Q: The target is a phage terminase from Klebsiella, possibly a single domain of it: MLTPAQRHFQKVMAERRGISDERDAETRTAHEQILFRLHMHKSSLSQIQSRQAKAAVKASILPEFQGWIDGTIEGDSGRADPVITTLMVWAVDCSDYALALRIGRYVVKHGLRHAG

The starting nanobody, numbered sequentially, is: QVQLQESGGGLVQAGGSLRLSCAASERTSSIEFMGWFRQGPGKEREFAAAISASTGSTYYADSVKGRFTISRDNDKNTVYLQMNSLKPDDTAVYYCAAIAKRPGSEDDPLDTEFYWGQGTQVTVSS

Computed backbone of the complex, before any changes:
Amino acid sequence: MLTPAQRHFQKVMAERRGISDERDAETRTAHEQILFRLHMHKSSLSQIQSRQAKAAVKASILPEFQGWIDGTIEGDSGRADPVITTLMVWAVDCSDYALALRIGRYVVKHGLRHAG
Amino acid sequence: QVQLQESGGGLVQAGGSLRLSCAASERTSSIEFMGWFRQGPGKEREFAAAISASTGSTYYADSVKGRFTISRDNDKNTVYLQMNSLKPDDTAVYYCAAIAKRPGSEDDPLDTEFYWGQGTQVTVSS
């Protein structure tokens, strides 16, 4: 579980990423760190057979990304981000429909793609 | 379709060093990360180290930080894991891993895949 300071840093970096140059080292590094965390969770999930067990794990993971989600949506840039679209799918998979709709409105507003 | 070939495993005394190598196939232009996972006896496979293809940033599990160093040879599409100050607890099968997008997946953000090598045994004796 991230500390409050770590969650705030995620939020600030996600928000700034939307308005920053793609060469901005600080926001690029922050996005890479979040993407890496996502990949590690994908690896752990791939070892789980049960759909119900995967959903429970996804539910336990989603709070780790709350700062990123908040910053991305509040920044409202629509910049392509595989992290935000993956998190929308995981929210659906674990029946967190309030979160899924919140992210979904952002995704639809900006015409972002997600895998079915 | 990424194929990974590990080498460099073996038997070493505690306190010793080994260097693992992993070469990726020539079909790997979309690699985002390369790295190493390990699986000790009776344990789940766990992350050890990784390097970003785009930034060169390195990532380490806490258990290996300060003792292991990952590096990459961009011309050969090869990563190396220098393992120093080895302990018996480092005994494991070490798997090279790559995270890569498939060609034609630009419209599908979930179309990344883990690719795994066959593993190389590292045994650290006391």

A: All structures and binding changes here are computed by a model, not measured.

Q: What does S54P+L110R+F114L do to the binder?

A: The predicted effect is negative. In the parent, Ser54 grazes the target's Glu32, Leu110 rests on its Thr86, and Phe114 covers its His39, Met40 and Ser43. The variant has no reliable placement, though adding charge at 110 and removing the ring at 114 could both weaken these contacts.

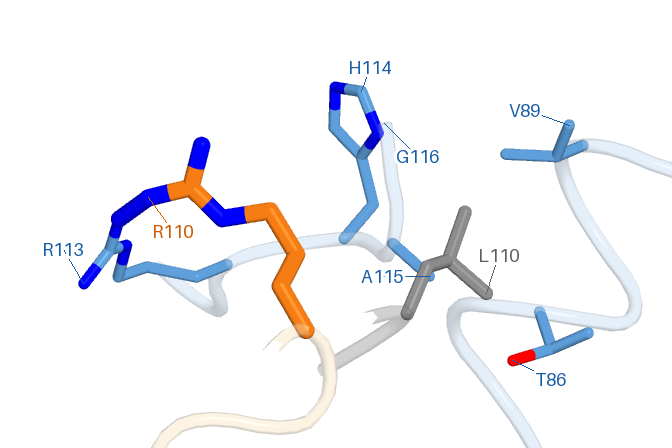
L110R near target Thr86, Val89 and Arg113, with the old side chain gray, the new one orange and target residues blue. The close-ups each come from a single predicted structure, whose polar contacts are dashed; some don't hold up in repeat predictions, and the text doesn't count them.

Q: And F33Y+D108Y+P109Y?

A: Computed binding goes down. The parent's Phe33 lies against target Glu32, Phe36 and His39, its Pro109 meets target Pro82 and His114, and its Asp108 has no consistent partner. The variant's position is uncertain, so no single tyrosine can be blamed.

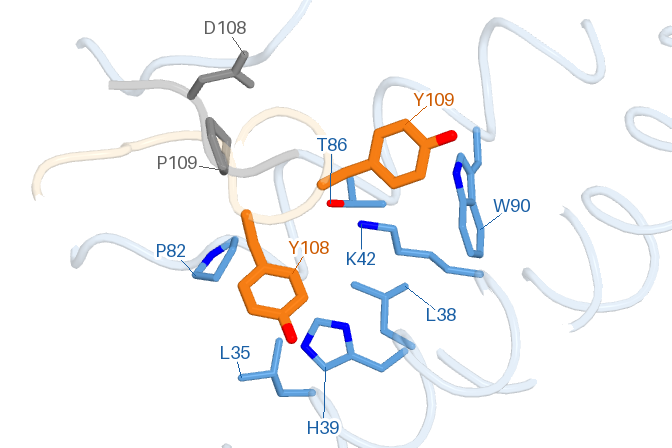
D108Y+P109Y overlaid on the parent's pose, near target His39, Lys42 and Pro82.

Q: How does F33H+S54R fare?

A: It is predicted to be deleterious. Histidine is more polar than the binder's Phe33 and may suit the target's Phe36 less well. Arginine at 54 could in principle pair with target Glu32, but there is no trustworthy pose to show it.

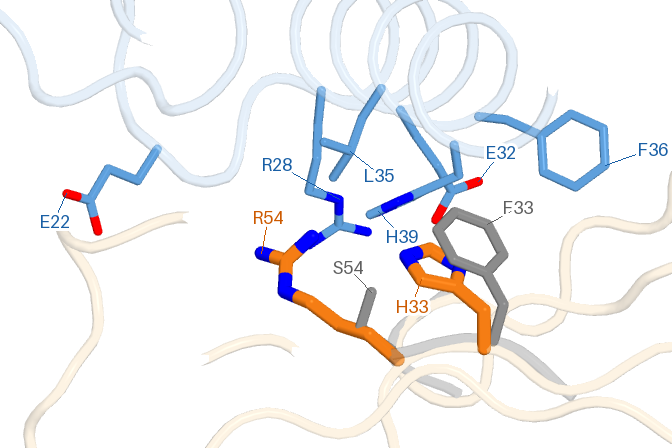
F33H+S54R overlaid on the parent's pose, near target Glu32, Phe36 and His39.

Q: What about Y59P+T112N?

A: This step is expected to hurt. The binder's Tyr59 hydrogen-bonds to target Glu32 and leans on Gln33 and Phe36, while its Thr112 touches target His39 and hydrogen-bonds to Lys42. Proline lacks tyrosine's aromatic ring and hydroxyl and may distort the strand, although the variant cannot be placed with confidence.

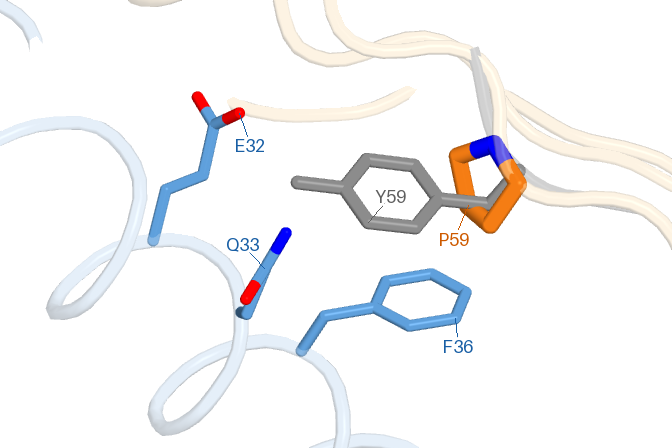
Y59P overlaid on the parent's pose, beside target Glu32, Gln33 and Phe36.

Q: What happens with I99Y+D108M+P109N?

A: Computed binding falls. The binder's Ile99 sits against target His39, where tyrosine may fit poorly, and replacing its Pro109 removes the ring that meets target Pro82 and His114. With no dependable pose, the cause stays open.

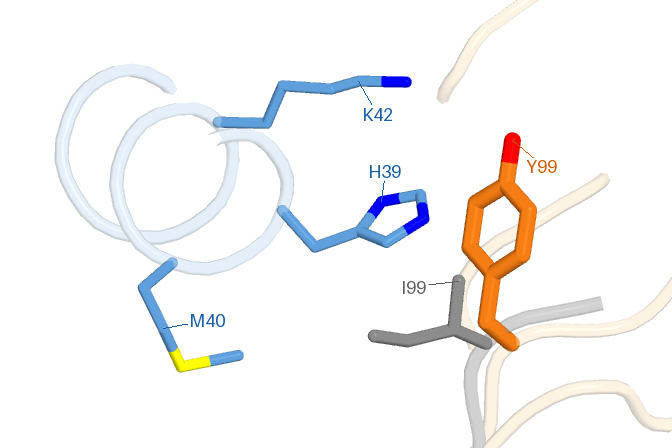
I99Y overlaid on the parent's pose, near target His39, Met40 and Lys42.

Q: And F33I+S57D+L110H?

A: The predicted effect is negative, again with uncertain geometry. The binder loses its aromatic ring at 33 and a nonpolar side chain beside target Thr86. Its Ser57 lies near target Glu32, so aspartate there might be repelled.

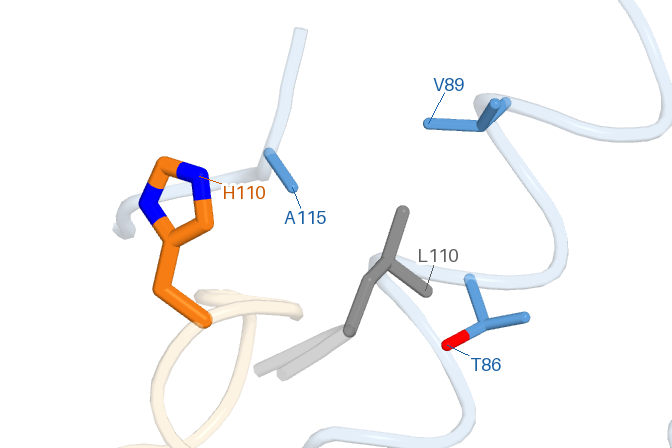
L110H overlaid on the parent's pose, near target Thr86, Val89 and Ala115.

Q: What does S57V+L110M do?

A: Computed binding goes up, and this becomes the parent. The binder's Val57 only brushes target Glu32, as serine did. Its Met110 lies against target Leu35 and Pro82 instead of Thr86, while its Thr112 stops resting on target His39. Flexible methionine may reach a better nonpolar patch, though the edits are not tested separately.

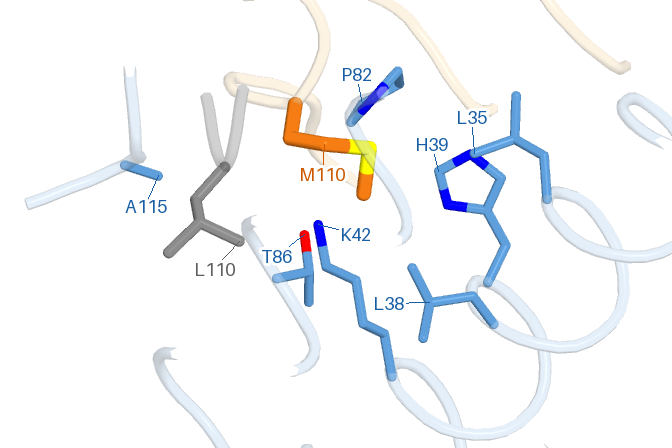
L110M among target Leu35, Pro82 and Thr86.

Q: From there, what about A50F+M110I?

A: It is predicted to be strongly beneficial, and both edits carry forward. The binder's Phe50 offers target Phe36 a whole ring in place of a methyl group. Its Ile110 keeps target Leu35 and Pro82, adds Leu38 and Val83, and makes a backbone hydrogen bond to Lys42.

Elsewhere, binder Asp108 forms a salt bridge with target Lys42 and binder Pro109 settles on target Thr85 and Thr86, though binder Phe114 leaves target Met40. Fuller hydrophobic contact at both edited sites plausibly explains the gain.

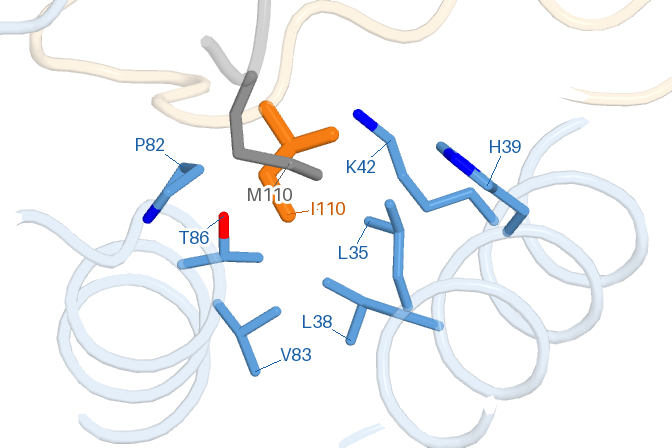
M110I among target Leu35, Leu38, Lys42, Pro82 and Val83.

Q: How does E32Y+P109G+I110M fare?

A: The predicted effect is positive, making this the new parent. The binder's Glu32 had hydrogen-bonded to target His39, whereas Tyr32 has no stable partner. Its Gly109 gives up proline's contacts with target Thr85, Thr86 and Val89 and just skims Pro82. Its Met110 lies along target Pro82, Arg113 and His114, away from isoleucine's site by Leu35.

Binder Asp108 switches from target Lys42 to Arg113, which binder Asp111 also pairs with. Binder Phe50 gains target Met40, while binder Thr112 loses its hydrogen bond to target His39 and its contact with Lys42. Glycine may let the CDR3 loop rearrange, with the new charge pairing outweighing the losses.

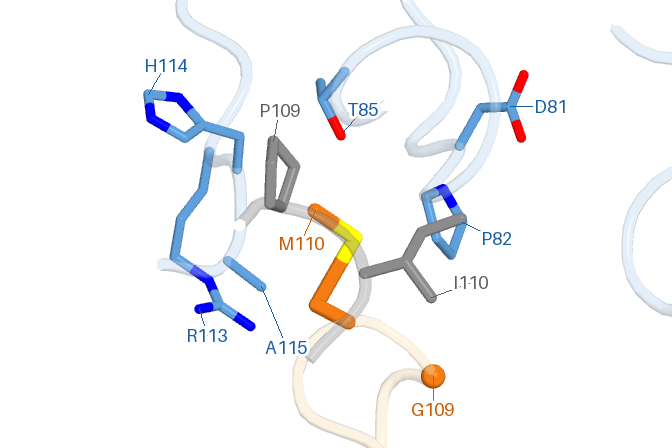
P109G+I110M near target Pro82, Arg113 and His114, with the earlier binder overlaid on the new pose.

Q: And Y59F+D108R+G109N?

A: Computed binding drops sharply. The binder's Phe59 keeps tyrosine's contacts with target Gln33 and Phe36, and its Asn109 only lightly meets target Pro82, Ala115 and Gly116. Its Arg108, however, puts a positive charge beside target Arg113, and the bridge from binder Asp111 disappears too.

Binder Val57 gains target Thr29, but binder Phe37 and Phe50 lose target Ser43 and Met40, respectively. Repulsion replacing attraction is the likeliest cause.

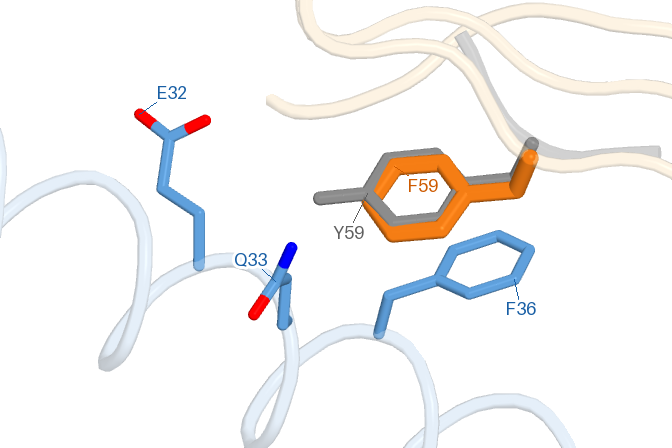
Y59F beside target Glu32, Gln33 and Phe36.

Q: What about S52H+I99T?

A: This is expected to hurt badly. The parent's Ser52 hydrogen-bonds to target Glu32, and histidine may be too large to do the same. Threonine at 99 offers target His39 less nonpolar surface than isoleucine. Both explanations are tentative because the variant has no reliable pose.

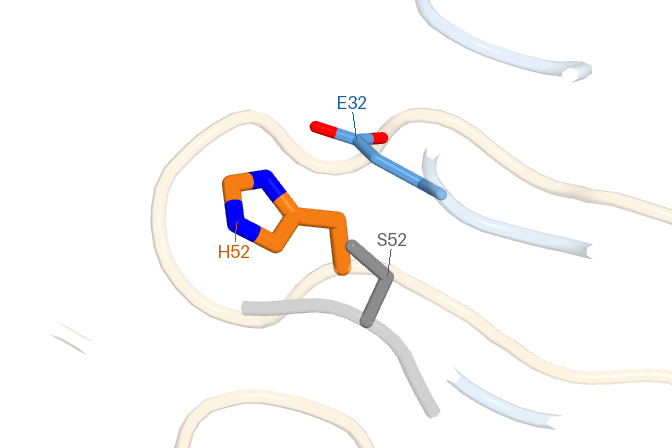
S52H beside target Glu32.

Q: What does S52A+F114Y do?

A: It is predicted to be strongly deleterious. The binder's Ala52 cannot make serine's hydrogen bond to target Glu32. Its Tyr114 keeps target His39 and Ser43 and hydrogen-bonds to the His39 backbone, but loses Met40. Binder Glu106 gains a salt bridge with target Arg113, yet the new polar contacts apparently cannot repay the losses.

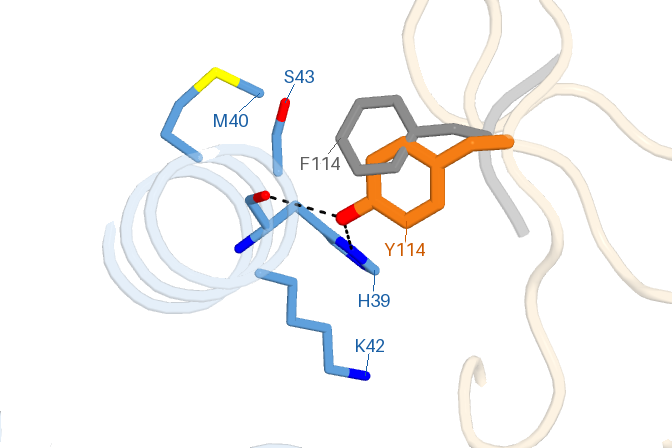
F114Y near target His39, Met40 and Ser43.

Q: And Y59F+T112V?

A: Computed binding goes down. Binder Phe59 still meets target Gln33 and Phe36, and binder Val112 still meets target His39, so the edited sites explain little.

The surroundings shift, however. Binder Gly109 and Met110 gain backbone hydrogen bonds to target His39 and Lys42, respectively, and Met110 reaches target Leu38. Binder Phe33 loses target His39, binder Phe37 loses target Ser43, and binder Asp108 loses its bridge to target Arg113. Those losses may matter more.

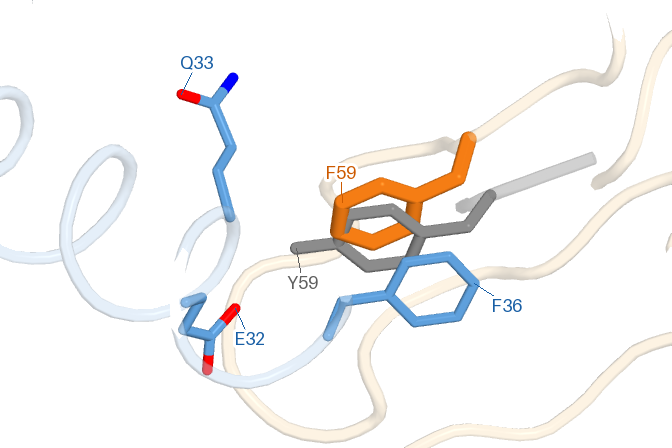
Y59F near target Glu32, Gln33 and Phe36.

Q: How does S52T+I99T+D108V fare?

A: The predicted effect is strongly negative. Threonine retains a hydroxyl at binder position 52, but its branch may hinder bonding to target Glu32. The binder also shrinks its side chain against target His39, and its Val108 cannot form a salt bridge with target Arg113. The pose is too uncertain to separate these possibilities.

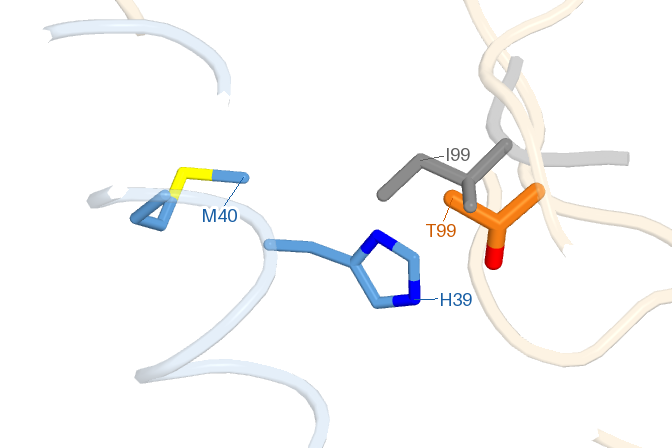
I99T beside target His39 and Met40.

Q: What happens with T55Y+D108E?

A: Computed binding falls steeply. The binder's Thr55 touches and hydrogen-bonds to target Glu32, whereas Tyr55 lies against target Ala25 and Arg28. Its Glu108 keeps the negative charge but ends up near the like-charged target Glu22 instead of pairing with Arg113.

Binder Asp111 also loses its bridge, and binder Phe33 and Phe50 lose target His39 and Met40, respectively. New contacts from binder Tyr32 to target Leu35 and binder Thr112 to target His39 seem insufficient to compensate.

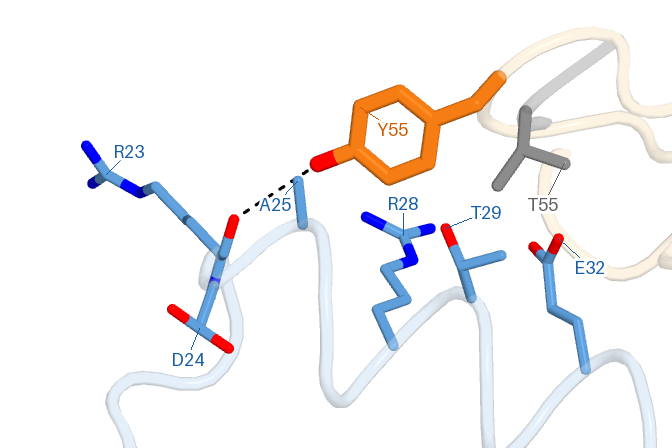
T55Y near target Ala25, Arg28 and Glu32.

Q: Which design is best overall?

A: The one carrying E32Y+A50F+S57V+P109G+L110M relative to the start. Its predicted binding is far better, with moderate confidence in the modelled interface.

Its sequence is: QVQLQESGGGLVQAGGSLRLSCAASERTSSIYFMGWFRQGPGKEREFAAFISASTGVTYYADSVKGRFTISRDNDKNTVYLQMNSLKPDDTAVYYCAAIAKRPGSEDDGMDTEFYWGQGTQVTVSS

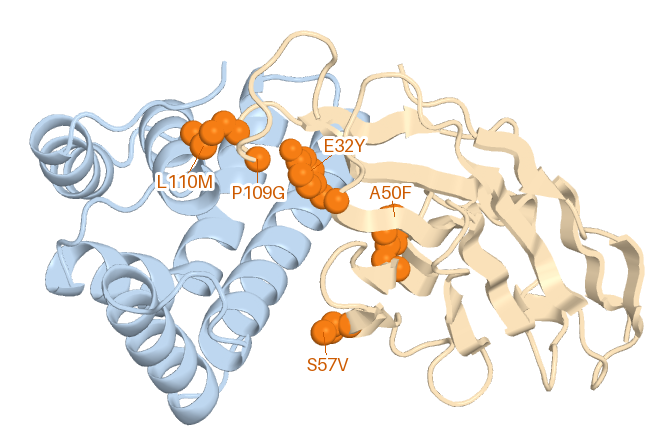
The final complex, with the target pale blue, the binder pale orange and side chains that differ from the start as orange spheres.

Q: What does this target want from a binder?

A: The predictions favor hydrophobic cover for the target helix bearing Phe36, His39 and Met40. The binder supplies it through phenylalanines at 33, 37, 47, 50 and 114, along with Tyr59, Ile99 and Thr112. Target Glu32 is best met by small hydroxyl side chains, the binder's Ser52, Ser54 and Thr55.

In CDR3, the predictions favor aspartates at 108 and 111 facing target Arg113, and a nonpolar residue at 110 beside target Pro82, with methionine accompanying Gly109 in the best design.

They argue against replacing binder Ser52 or Asp108, even conservatively, against bulk at 55, and against polar side chains at 33, 99 or 110. Since every step combines edits, these preferences are inferences from the combinations.